The binder covers an exposed strand edge and a neighbouring patch of hydrophobic and charged side chains on its target, an amidohydrolase-related domain-containing protein from Haladaptatus pallidirubidus. This 67-residue minibinder pairs its third strand with that edge and lays its helix and C-terminal loop across the patch.

Target sequence: MTDDPDTTVERATEDLALDGIKIHLPQGINANDYREDPDTRGLAGLRVLYERCEQAGIPIMIHTGTSIIPDARSRCADPMPIDDIAVDFPNLPIVMAHGGRPMYTDEAWFLLYRHENVFLDISSFPPQNLFEYFPEINRVADRVLFGSDWLGQMVPDIGTNIEAIQNLELPQHTIDAILRGNADRLYDL

Starting binder: MVVLISARPLPLGDDDDNVRVYLLEFLVERNGKKRIKRFLVIFDGDDDDVSLVYHFLFNLPVSFRFR

All structures and outcomes here are predicted, not measured. Each design is made from and compared with the template, the best binder so far, and only an improvement replaces it. Mutations are always in the binder.

## Design 1

What does Val41→Asp/Pro61→Tyr/Val62→Ser do in the third strand and C-terminal loop?

Predicted affinity decreases. Binder Pro61 rests on target Tyr187, while Val62 bonds to the backbone of target Phe146 and nestles against Gly147 and Leu179. Their replacements lose these contacts and the binder shifts, suggesting that the loop needs compact nonpolar residues here.

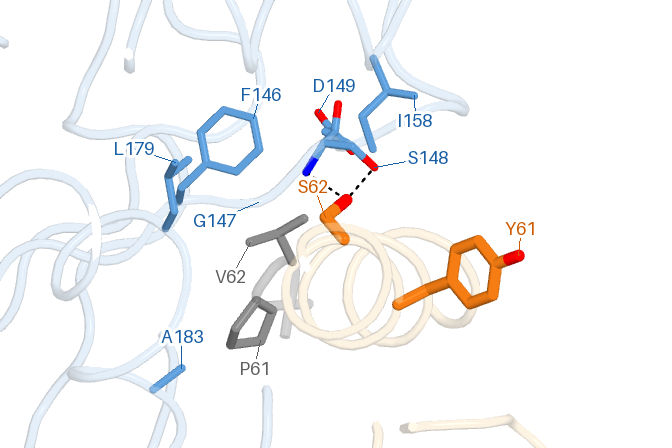
Val62→Ser/Pro61→Tyr near target Phe146, Gly147 and Leu179, with old side chains gray, new ones orange and target residues blue. These views use one predicted model apiece and draw its polar contacts as dashes; the discussion ignores those that don't recur across predictions.

## Design 2

How does Lys37→Arg/Asp44→Pro/Pro61→Ala fare in the same two segments?

It is predicted to destabilize the complex. Arg37 adds a salt bridge to target Asp188, but Pro44, lacking an amide hydrogen, loses the backbone bond to target His24. Ala61 also gives up target Tyr187, so either loss could be responsible.

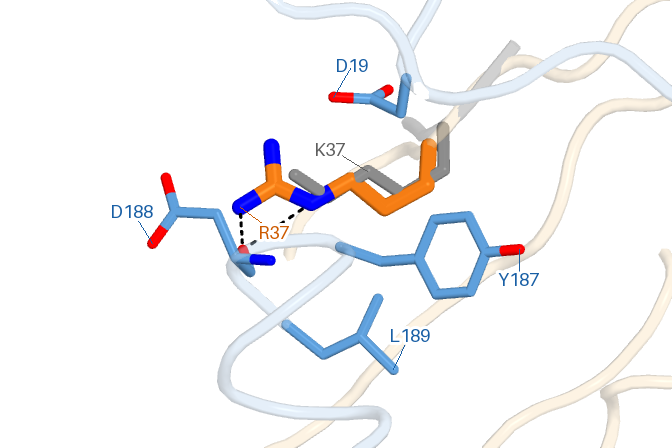
Lys37→Arg beside target Asp19 and Asp188.

## Design 3

What follows when Phe43→Asn/Phe64→Leu removes rings from the third strand and C-terminal loop?

The pair is predicted to be tolerated. Position 43 stops packing against target His24, and position 64 leaves target Tyr187 and Leu189. Neither ring seems essential, though a new contact between binder Phe56 and target Lys22 may compensate.

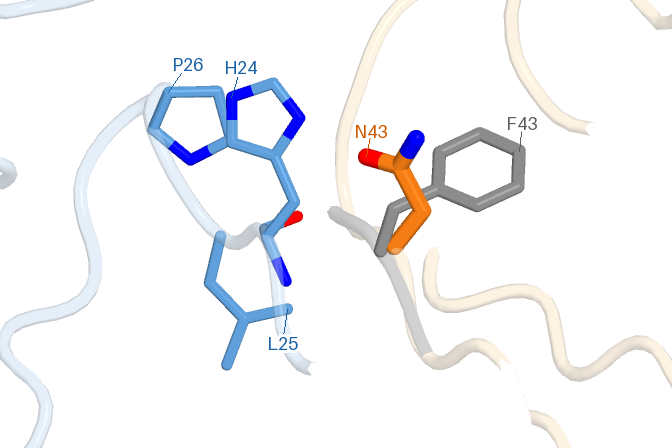
Phe43→Asn near target His24, Leu25 and Pro26.

## Design 4

Does Leu40→Phe/Leu60→Ser/Val62→Ile, again spanning strand and loop, change the prediction?

Predicted affinity stays about level. The larger Phe40 keeps the strand pairing and reaches target Ala12 and Leu16, while the binder shifts and its loop loses backbone bonds to target Ser148 and Phe146. Gains and losses may cancel.

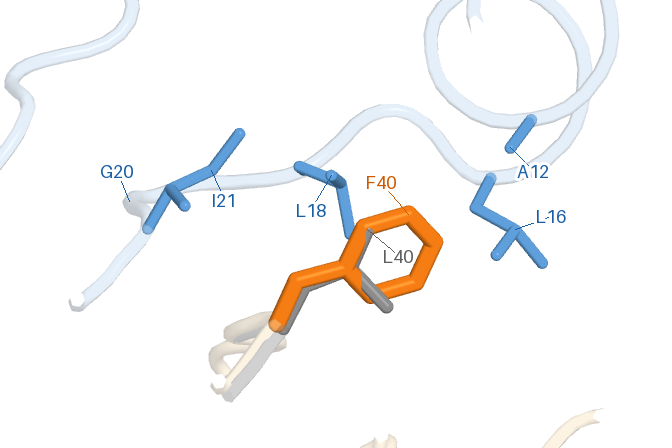
Leu40→Phe among target Ala12, Leu16, Leu18 and Ile21.

## Design 5

What comes of Phe58→Leu/Asn59→Ile in the helix?

The modelled interface is no better or worse overall. Leu58 trades target Trp150 for a patch including His98 and Asp149, and Ile59 moves from target His98 to Met61 and Tyr187. Broader packing here brings no evident reward.

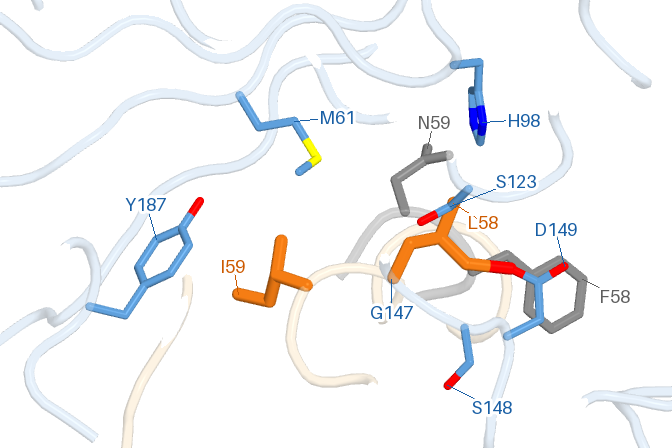
Phe58→Leu/Asn59→Ile near target Met61, His98 and Asp149, with the old binder overlaid on the new pose.

## Design 6

What is the effect of Asp47→Arg/Phe58→Ser, in the loop before the helix and the helix itself?

The modelled interface improves, and this becomes the template. Asp47 has no steady partner, whereas Arg47 bonds to the backbone of target Ile68 and lies against Ile69 and Pro70. Position 58 moves from target Trp150 to Asp149. Arginine's reach plausibly helps, but neither mutation is tested alone.

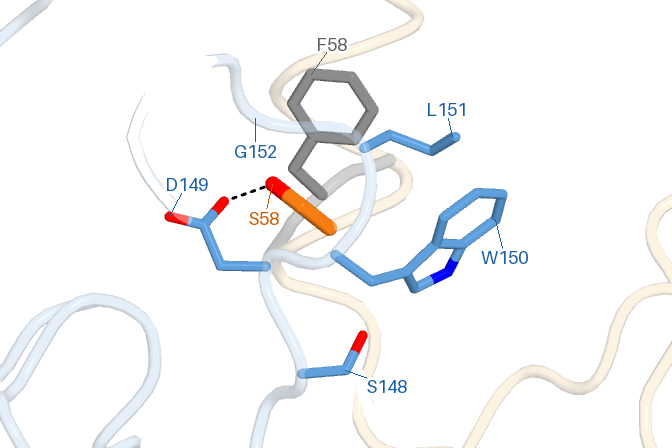
Phe58→Ser beside target Asp149 and Trp150.

## Design 7

How does the complex respond to Asp17→Leu/Arg38→Glu/Phe39→Glu, in an early loop and the third strand?

Predicted affinity decreases sharply. Leu17 finds target Ile29 and Leu43, and Glu38 preserves the backbone pairing, but Glu39 loses the ring's contact with target Tyr187. Two new acids near target Asp19 may also be repelled.

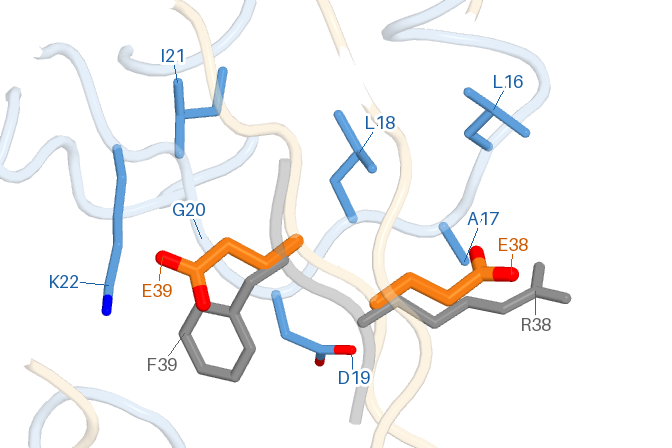
Arg38→Glu/Phe39→Glu along target Leu18, Asp19, Gly20 and Lys22.

## Design 8

What happens with Ser63→Tyr/Phe66→Asp near the C-terminus?

Predicted affinity hardly moves. Tyr63 leans on target Phe146, which serine only grazes, and position 66 has no lasting target contact before or after. Neither position appears to contribute much in this template.

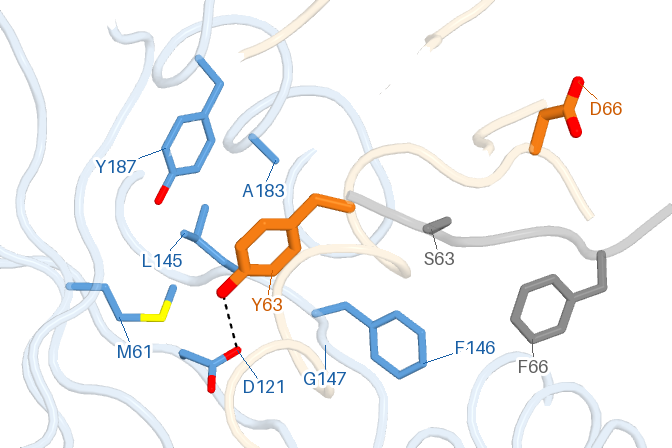
Ser63→Tyr/Phe66→Asp with target Phe146, Gly147 and Tyr187.

## Design 9

Where does Arg38→Gln/Ile42→Gln/Asp44→Ala, all in the third strand, lead?

The set is predicted to be damaging. Gln38 loses target Leu18, and Gln42 exchanges target Ile21 for Val9 and Ile23, placing a polar amide among hydrophobic groups. Ala44 drops the backbone bond to target His24. Any of these could loosen the paired strands.

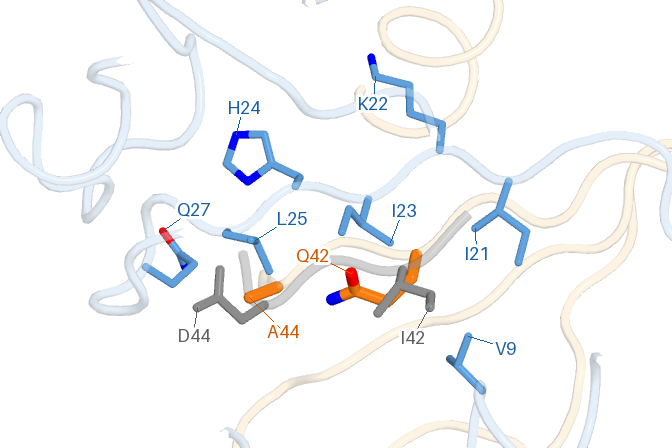
Ile42→Gln/Asp44→Ala along target Ile21, Ile23, His24 and Gln27.

## Design 10

What about Lys37→Thr/Leu40→Val/Leu57→Gln, across the third strand and helix?

It is predicted to destabilize the complex severely. In the template, Lys37 forms salt bridges with target Asp19 and Asp188, Leu40 covers target Leu18 and Ile21, and Leu57 meets target Leu151. The mutant cannot be placed reliably, so loss of these contacts is only a possible explanation.

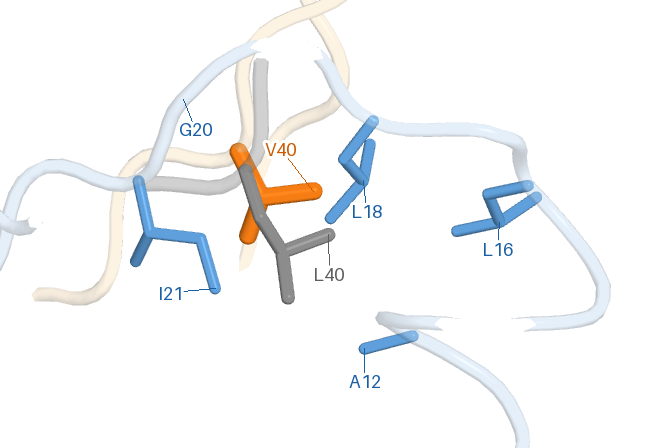
Leu40→Val with target Leu18, Gly20 and Ile21.

## Design 11

How does His55→Glu/Phe56→Leu/Asn59→Asp in the helix turn out?

Predicted affinity increases greatly, making this the template. Glu55 leaves target Ile68 for a hydrogen bond to His24 and a salt bridge to Lys22. Asp59 pairs with that same lysine and retains the hydrogen bond to target His98, despite the nearby target Asp121. Position 56 remains marginal. Matching the lysine's charge is the likeliest benefit, although the mutations arrive together.

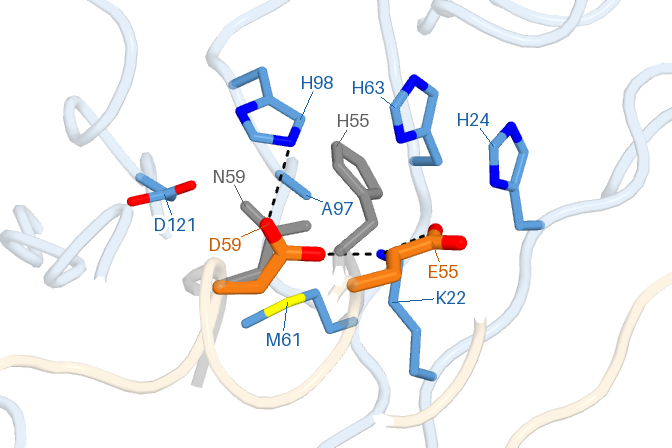
Asn59→Asp/His55→Glu around target Lys22, His24 and His98.

## Design 12

What results from the charges that Val62→Asp/Ser63→Lys puts in the C-terminal loop?

The modelled interface deteriorates badly. Val62's hold on target Phe146 and Ser63's hydrogen bond to target Asp184 vanish, and neither replacement finds a partner. Binder Glu55 also loses its salt bridge. Burying aspartate against a nonpolar patch is probably too costly.

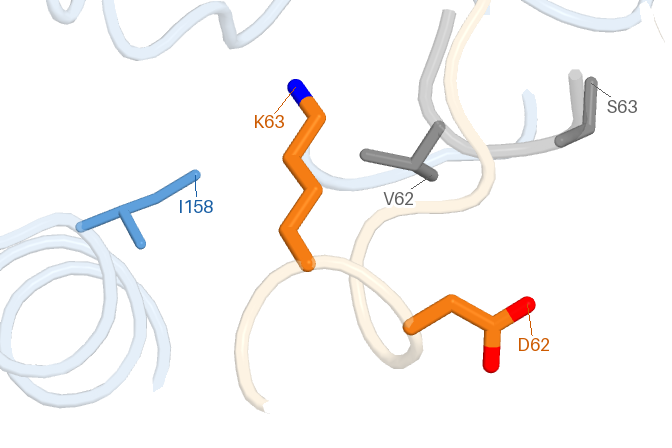
Val62→Asp/Ser63→Lys with target Ile158, the old binder superimposed on the new pose.

## Design 13

What do two leucines, Asn18→Leu/Ile42→Leu, do in the early loop and third strand?

They are predicted to be highly damaging. Leu18 merely brushes the target. Leu42 keeps its backbone bonds but loses target Ile21, and binder Glu55 loses its bonds to target Lys22 and His24. Beta-branched isoleucine may suit this strand better.

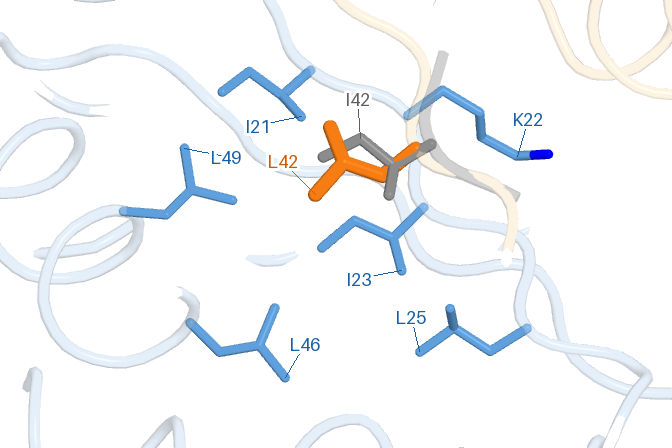
Ile42→Leu beside target Ile21, Lys22 and Ile23.

## Design 14

How does Leu10→Ala/Arg67→His, in a loop and at the chain's end, compare?

Predicted affinity decreases steeply. Ala10 loses a glancing contact with target Leu16, and His67 gains target Arg180. Elsewhere, binder Leu23 and Arg47 leave target Leu16 and Ile69, respectively. The contacts do not readily explain so large a drop.

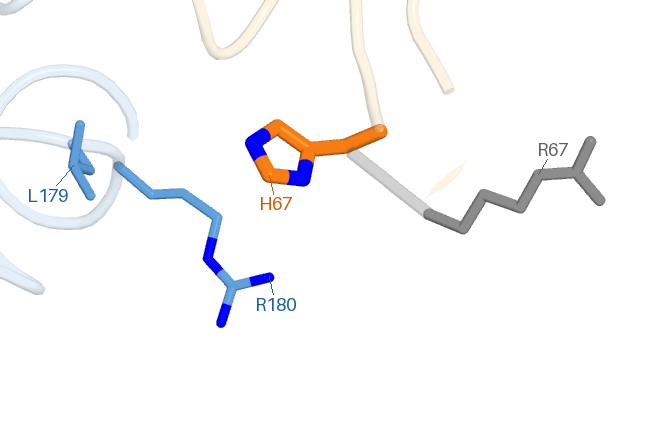
Arg67→His near target Leu179 and Arg180.

## Design 15

What does Pro11→Arg/Lys37→Arg/Ile42→Leu bring to the early loop and third strand?

The modelled interface deteriorates. Arg11 gains backbone bonds to target Thr7 and Val9, and Arg37 reproduces lysine's contacts. Leu42 reaches target Leu49 but again loses Ile21, which supports a preference for isoleucine without isolating it.

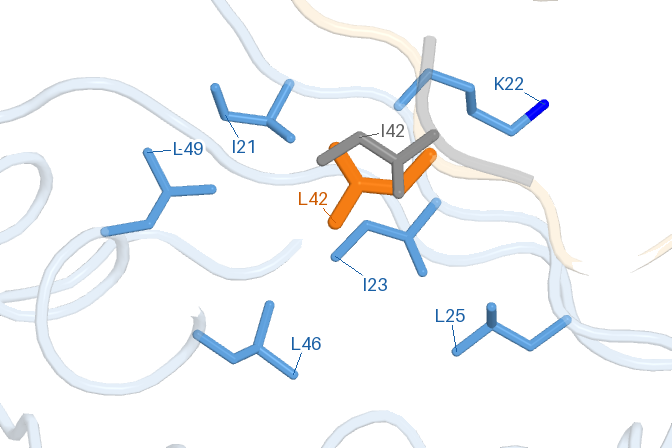
Ile42→Leu among target Ile21, Ile23 and Leu49.

## Design 16

What is expected of Tyr54→Asn/Pro61→Glu, in the helix and following loop?

The pair is predicted to destabilize the complex greatly. Asn54 loses tyrosine's packing against target Leu151, Glu61 abandons target Ala183 and Tyr187, and the binder shifts. Both sites seem to favor nonpolar contact, and proline's rigidity may also shape the loop.

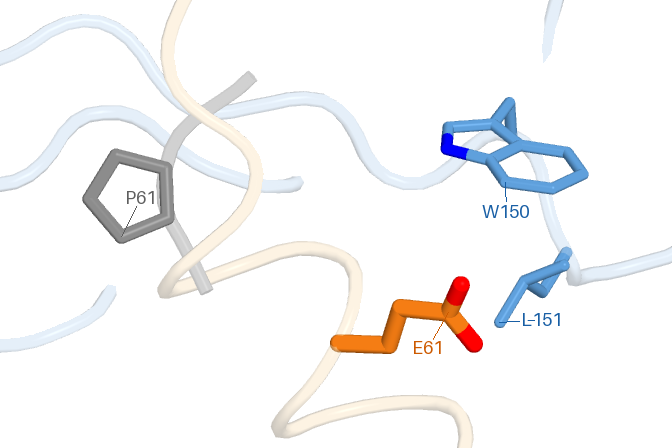
Pro61→Glu near target Trp150 and Leu151, with the old binder overlaid on the new pose.

## Design 17

How does Arg30→Lys/Leu60→Phe, in the second strand and C-terminal loop, perform?

A large decrease in predicted affinity follows. Lys30 keeps the charge but loses arginine's salt bridge to target Asp184. Leu60 only skims the target, whereas Phe60 presses on target Lys22, and its bulk may drive the accompanying shift of the binder.

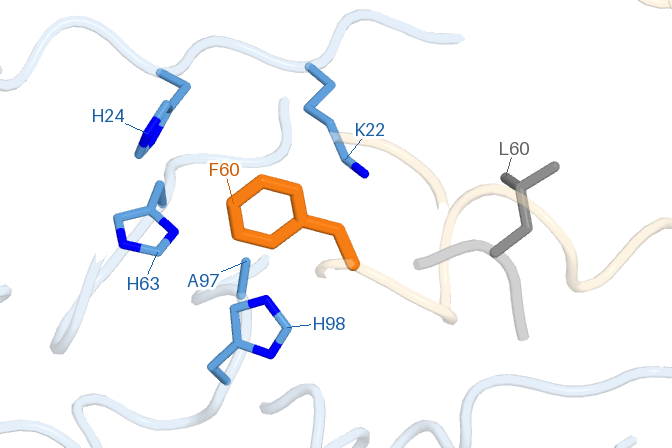
Leu60→Phe near target Lys22, His24 and His98, the old binder superimposed on the new pose.

## Design 18

What does Tyr54→Arg/Ser63→Gly do in the helix and C-terminal loop?

It is predicted to be very damaging. Arg54 retains little of tyrosine's contact with target Leu151, and Gly63 has no hydroxyl to bond with target Asp184. Glycine may also make the loop too flexible.

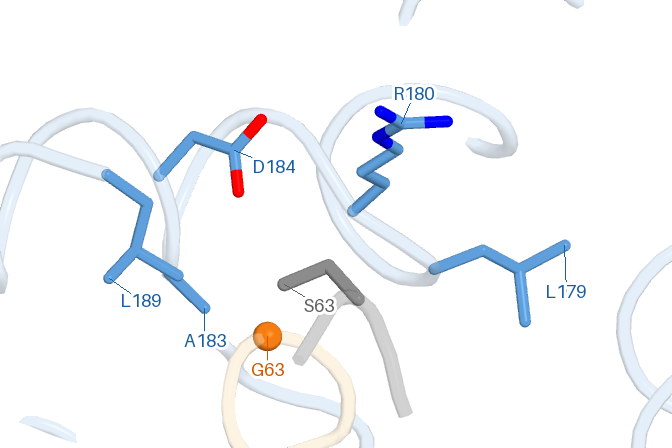
Ser63→Gly near target Arg180, Asp184 and Leu189.

## What the predictions favor

The best binder is design 11, whose predicted affinity is far above that of the start. It carries Asp47→Arg/His55→Glu/Phe56→Leu/Phe58→Ser/Asn59→Asp.

Final binder: MVVLISARPLPLGDDDDNVRVYLLEFLVERNGKKRIKRFLVIFDGDRDDVSLVYELLSDLPVSFRFR

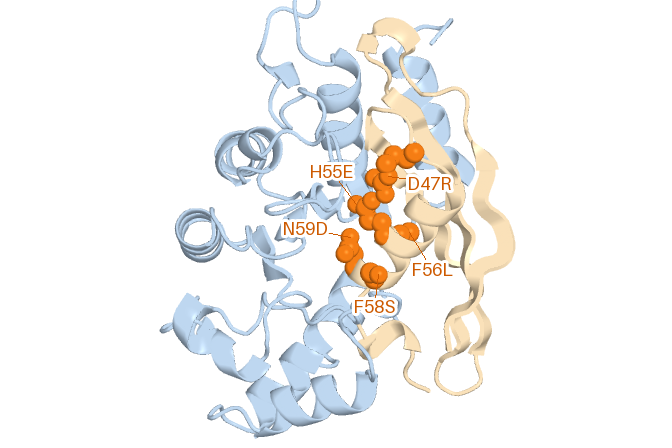
The final complex, with the target pale blue, the binder pale orange and side chains that differ from the start as orange spheres.

The predictions favor a binder strand whose positions 38, 40, 42 and 44 pair with the target backbone from Asp19 to His24. That strand offers hydrophobic side chains at 39, 40 and 42, preferably isoleucine at 42, and a positive residue at 37 for target Asp19. In the helix, acids at 55 and 59 meet target Lys22 and Tyr54 covers target Leu151, while arginine at 47 and serine at 58 are favored as a pair.

In the C-terminal loop, the models prefer proline at 61, a compact hydrophobic residue at 62, and serine at 63, which joins binder Arg30 at target Asp184. They disfavor acids at 38 and 39, proline at 44, polar residues at 42 or 62, and a bulky ring at 60. Because every design combines mutations, each single-position preference remains an inference.